Substitutions in a minibinder against an AlpA family phage regulatory protein

The target was an AlpA family phage regulatory protein from Rhodobacterales.

Target sequence: MPHASTVWVSVDEIALRFGVSRNTVWRWSRTSENKFPNPVRLTPRVTRWRLADIERFEKALAGASSP

Starting binder sequence: PSPLERLLALARRVDPRAARRYQRYIEGLGRQRDPEEYRRNAREAQPYFDHLHALIGRRSREEADRFVRLRDARVDSVIEEKAAAQ

Every structure and effect reported here was computed by a prediction model, not measured.

1. P to E at position 3 was predicted to be neutral, and the parent sequence stayed as it was. Neither residue made steady contact with the target from this spot in helix 1. Elsewhere, binder K82 lost its hydrogen bond to the backbone of target A64, at no apparent cost.

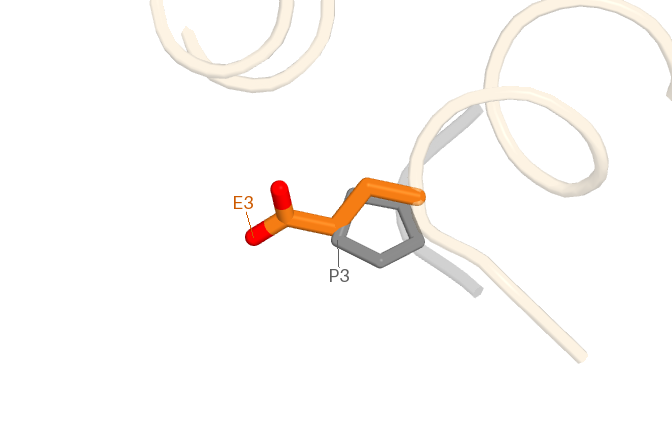
P to E at position 3, with the old side chain gray and the new one orange; target residues, blue in these close-ups, are too distant to appear. Dashes in these pictures mark polar contacts in a single prediction; some don't hold up in repeat predictions, and the text doesn't count them.

2. Q to L at position 32, with K to V at position 82, ranked worse. Binder Q32, in a loop, had only grazed target A62, whereas K82 in helix 4 had lain against target L61 and A64 and hydrogen-bonded to their backbones. Valine's side chain cannot form such bonds, but the mutant had no reliable pose to show which substitution mattered.

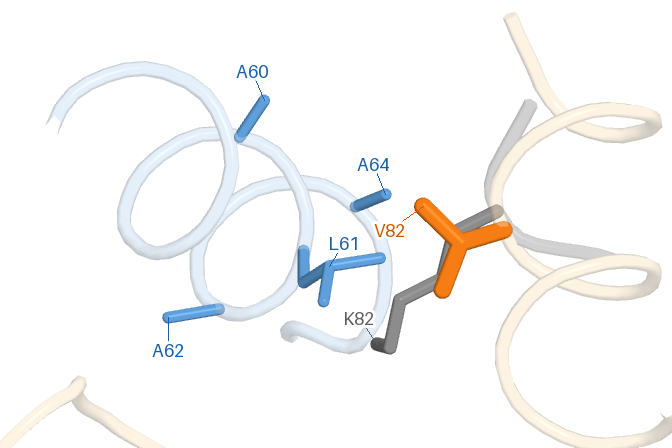
K to V at position 82, with target A60, L61, A62 and A64.

3. I to W at position 79 was predicted to be deleterious. The helix 4 isoleucine had nestled against target W28, F57 and L61, and the mutant could not be placed with confidence. Tryptophan was probably too bulky for this hydrophobic patch.

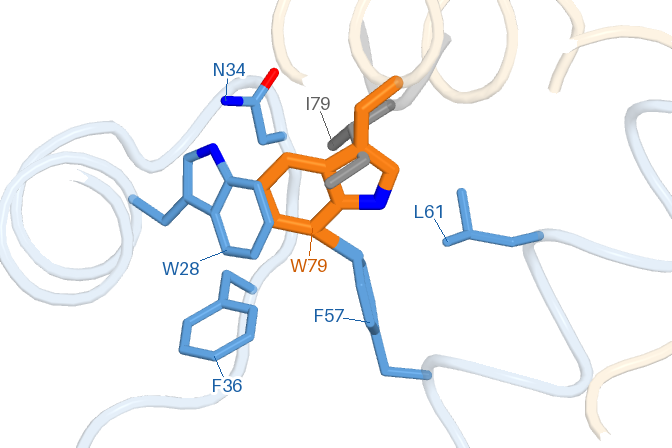
I to W at position 79, with target W28, N34, F57 and L61.

4. R to H at position 71, with E to Y at position 81, ranked far worse. In helix 4, R71 had covered target G19 and V20 and hydrogen-bonded to the G19 backbone, while binder E81 had bonded to target S66. The modelled complex became uncertain, and neither substitution could be blamed individually.

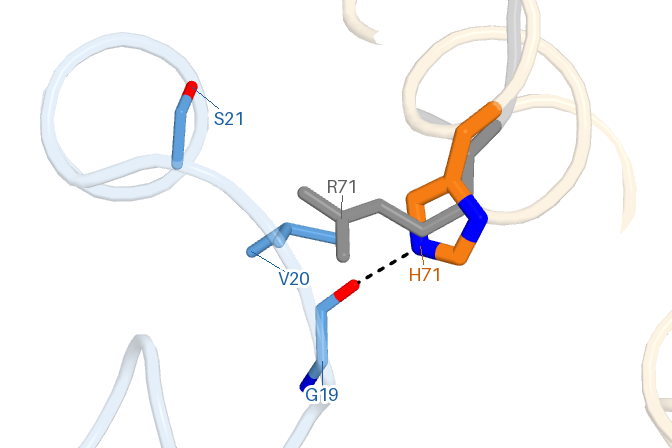
R to H at position 71, beside target G19, V20 and S21.

5. Q to V at position 32, D to L at position 34 and D to E at position 76 together ranked better and became the parent sequence. Both loop positions still only brushed target A62. In helix 4, E76 kept the salt bridge to target R27 but lacked the aspartate's hydrogen bond to W28. Binder Y38 gained a bond to the target F18 backbone, while binder V75 lost its packing with target W28 and binder K82 its bond to target A64. These mixed changes did not explain the gain.

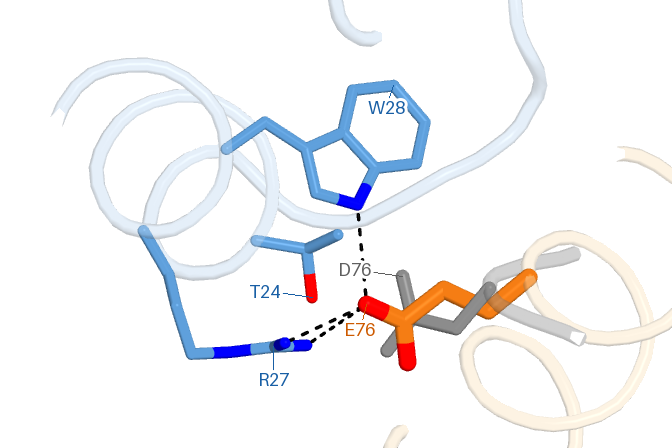
D to E at position 76, with target T24, R27 and W28.

6. L to D at position 34, a reversion, was predicted to be beneficial and was carried forward. Either residue scarcely reached target A62, and binder Y38 lost its new bond to target F18. Aspartate may simply have suited the loop better. The previous gain therefore probably came from V32, E76 or both.

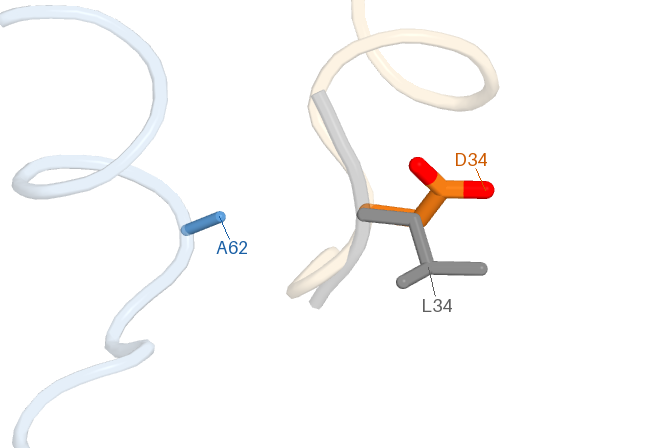
L to D at position 34, near target A62.

7. D to I at position 34, with I to F at position 79, ranked worse. Position 34 remained peripheral. I79 had contacted target W28, N34, F57 and L61; phenylalanine kept W28 and L61 but exchanged the others for F18. The ring may have fitted poorly, although another hydrophobic residue at position 34 could also have contributed.

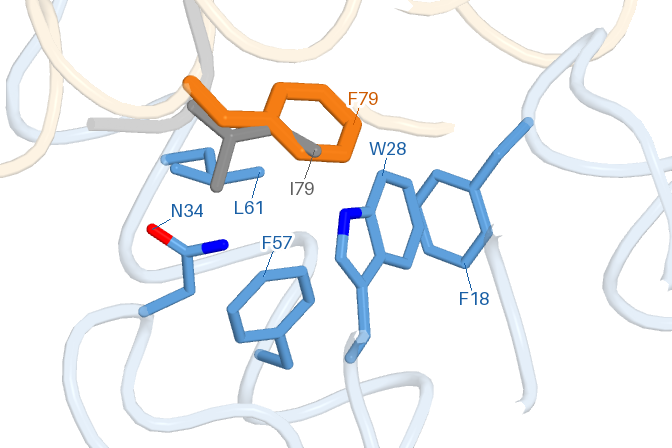
I to F at position 79, with target F18, W28, N34, F57 and L61.

8. R to K at position 33, R to E at position 71 and E to A at position 76 were jointly predicted to be strongly deleterious. No dependable pose remained. Binder R33 had rested on target A62, and binder R71 on target G19 and V20. Alanine could not have kept the salt bridge to target R27, one plausible cause among several.

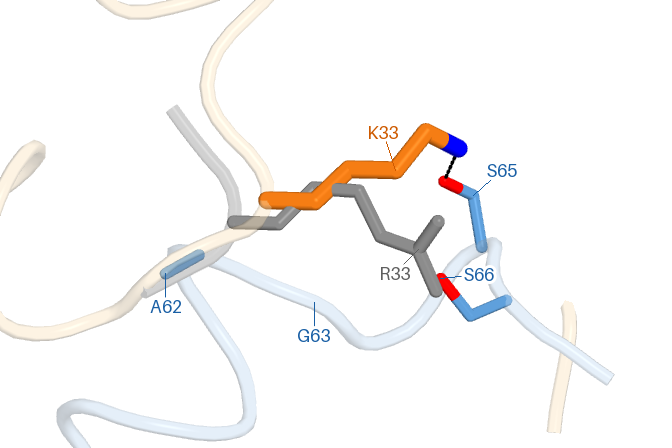
R to K at position 33, with target A62, G63, S65 and S66.

9. V to S at position 75 ranked far worse. The helix 4 valine had packed against target V20 and W28, whereas serine hydrogen-bonded to the G19 backbone. Binder Y38 lost contact with target F18, and binder E76 bonded to target W28 while approaching the like-charged E33. The new hydrogen bonds apparently could not replace nonpolar packing.

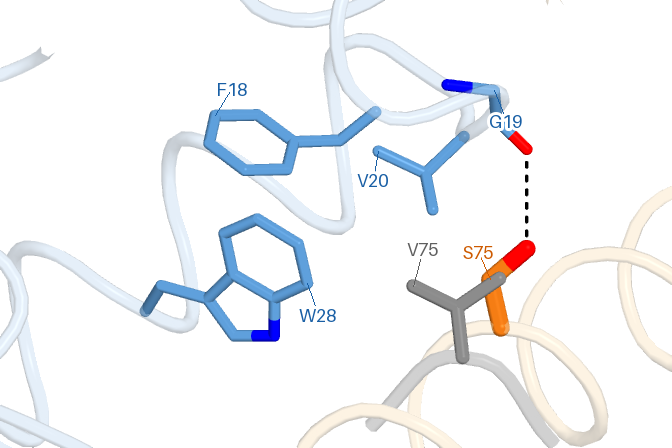
V to S at position 75, with target F18, G19, V20 and W28.

10. R to K at position 71, with E to D at position 76, was predicted to be deleterious. Lysine kept the bond to the target G19 backbone but packed only against V20. Aspartate kept the salt bridge to target R27 and added a bond to W28. Both charges were conserved, so reach or shape at either position may have mattered.

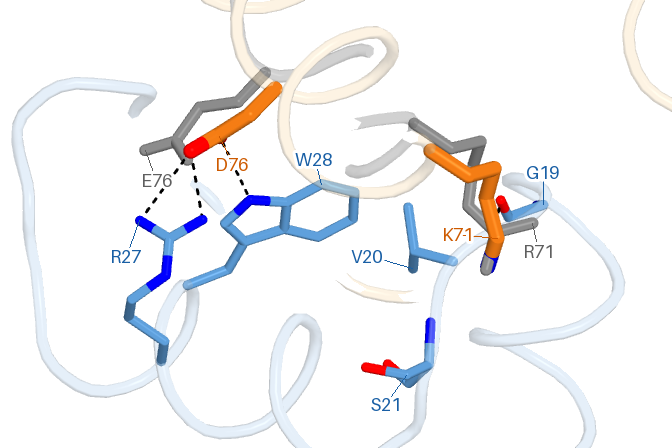
R to K at position 71 and E to D at position 76, with target G19, V20, R27 and W28.

11. Y to R at position 25 ranked worse. The helix 2 tyrosine had lightly touched target F18 and G19, and arginine made no lasting contact. Binder E76 again bonded to target W28 and neared E33. The tyrosine may have supported the interface indirectly.

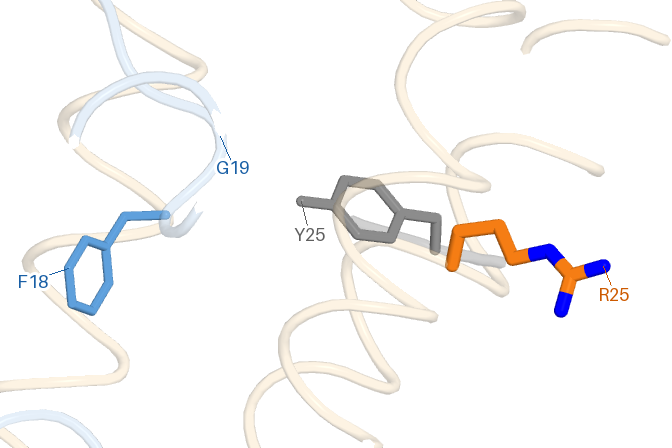
Y to R at position 25, near target F18 and G19.

12. R to K at position 39 was predicted to be strongly deleterious. Both residues lay against the like-charged target R17 from helix 3, but only arginine formed a salt bridge with target E58. Lysine seemingly kept the repulsion without the compensation, and new packing of binder Q46 against target L16 did not make up for it.

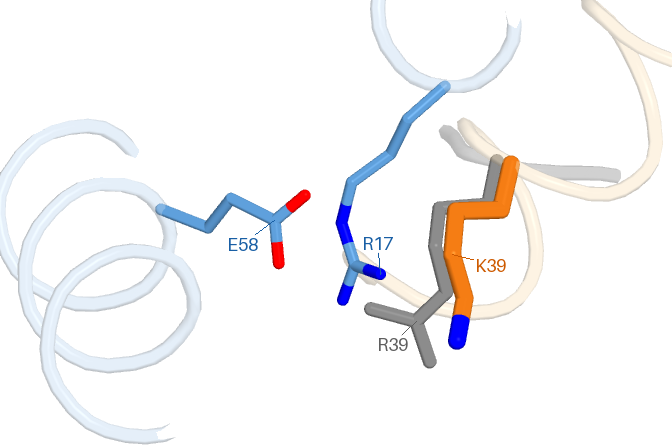
R to K at position 39, with target R17 and E58.

13. A to S at position 83 ranked better and entered the parent sequence. In helix 4, alanine had hardly reached target N34, while serine packed against it and formed a hydrogen bond. Closer engagement of that target loop likely explained the gain.

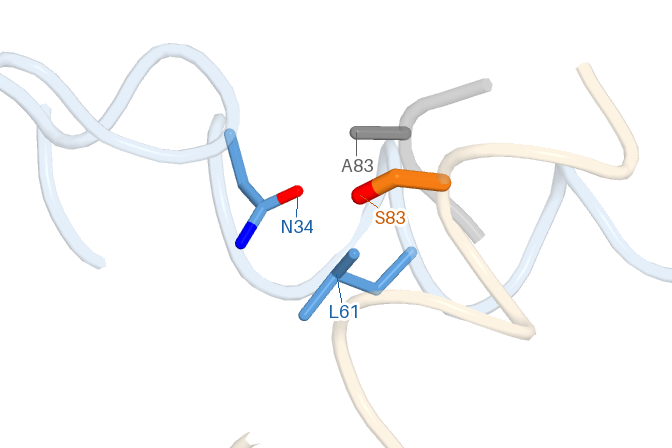
A to S at position 83, with target N34 and L61.

14. R to V at position 33, D to L at position 72 and E to N at position 76 ranked far worse, with no trustworthy pose. In helix 4, D72 had touched target V20 and hydrogen-bonded to S21 and T24, bonds that a leucine side chain cannot make. The mutant also gave up the arginine that had bonded to the target S65 backbone and the charge paired with target R27, so the causes were inseparable.

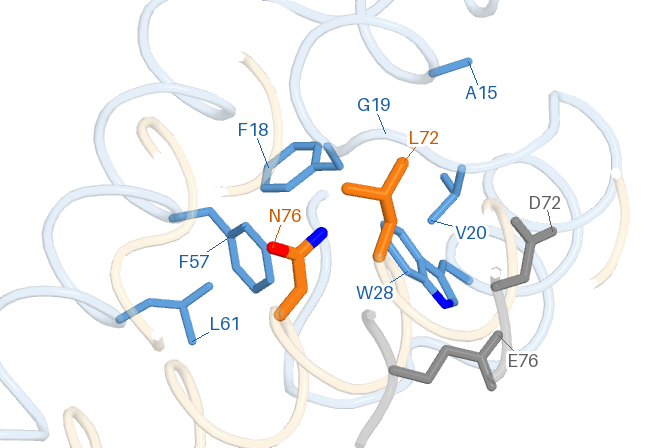
D to L at position 72 and E to N at position 76, laid onto the earlier pose, with target F18, G19, V20 and W28.

15. Q to I at position 46, D to Y at position 72 and I to M at position 79 were together predicted to be strongly deleterious. Binder Q46 had contacted target L16, and binder I79 target W28, N34 and L61. The mutant's placement was uncertain. Losing the hydrogen bonds of D72 was again a plausible but unisolated cause.

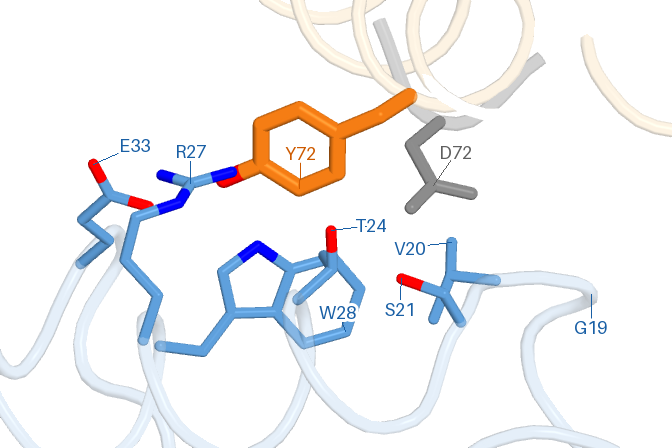
D to Y at position 72, laid onto the earlier pose, with target V20, S21, T24 and R27.

16. K to E at position 82 ranked far worse. Lysine had leaned on target L61, and glutamate gave no convincing complex. The position may have needed lysine's long aliphatic stem, its positive charge or both, which would also fit the earlier mutant containing V82.

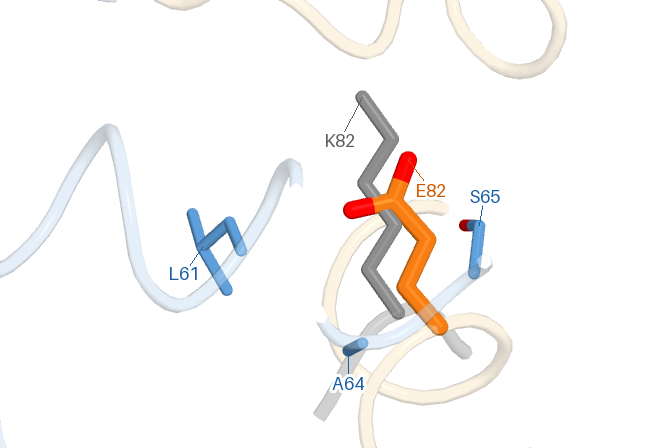
K to E at position 82, laid onto the earlier pose, with target L61, A64 and S65.

17. Y to T at position 38, with S to L at position 83, was predicted to be beneficial, and both were kept. In helix 3, threonine lost the tyrosine's contact with target F18. Leucine gave up the hydrogen bond to target N34 but packed against N34, A60 and L61. This broader packing was a likely source of the gain, though neither substitution was tested alone.

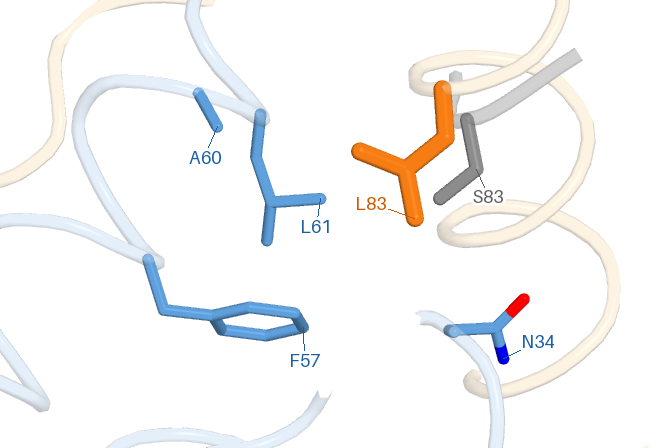
S to L at position 83, with target N34, F57, A60 and L61.

18. E to R at position 80 was predicted to be neutral and was not kept. The helix 4 glutamate had skimmed target N34, while arginine formed a salt bridge with target E33. Ion pairs exposed to water often add little, which may have applied here.

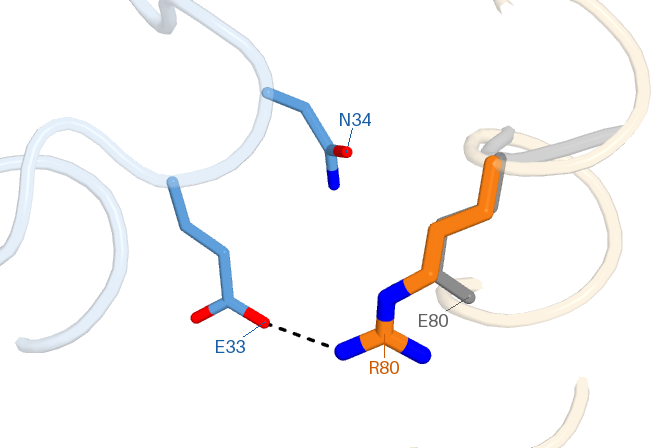
E to R at position 80, with target E33 and N34.

19. R to N at position 71 ranked level with the parent sequence, which was retained. Asparagine lost the packing against target G19 and V20 but kept the G19 backbone bond. Arginine was thus dispensable in this background, a reason not to blame position 71 alone for the earlier combined mutants.

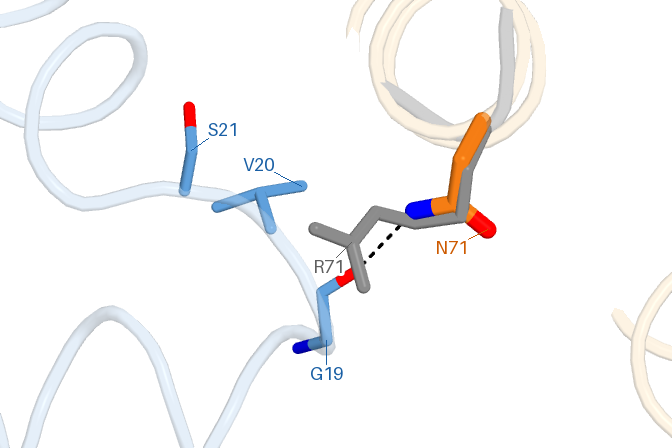
R to N at position 71, with target G19, V20 and S21.

The best design was mutant 17, which ranked far better than the start and had a confidently predicted interface. It carried Q to V at position 32, Y to T at position 38, D to E at position 76 and A to L at position 83.

Final sequence: PSPLERLLALARRVDPRAARRYQRYIEGLGRVRDPEETRRNAREAQPYFDHLHALIGRRSREEADRFVRLRDARVESVIEEKLAAQ

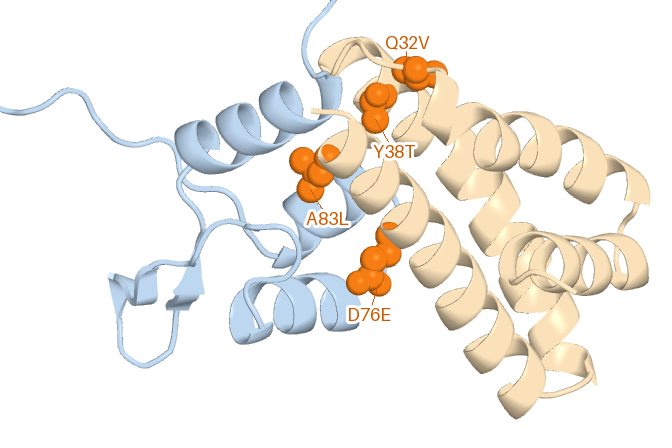
The final complex, with the target pale blue, the binder pale orange and side chains that differ from the start as orange spheres.

Overall, the predictions favored an interface carried mainly by binder helix 4. Its nonpolar face placed V75 on target V20, I79 on target W28 and L61, and L83 on target N34, A60 and L61, with binder K82 also against L61. Its polar contacts came from an aspartate at 72 for target S21 and T24, a glutamate at 76 for target R27, and arginine or asparagine at 71 for the target G19 backbone. The evidence for positions 72 and 76, and for leucine at 83, came only from combined substitutions. Outside that helix, the predictions favored arginine at 39, paired with target E58, and keeping Y25 and D34.

They disfavored serine at 75, aromatic rings at 79, a negative charge at 82, a hydrophobic residue at 34 and even the conservative change to lysine at 39.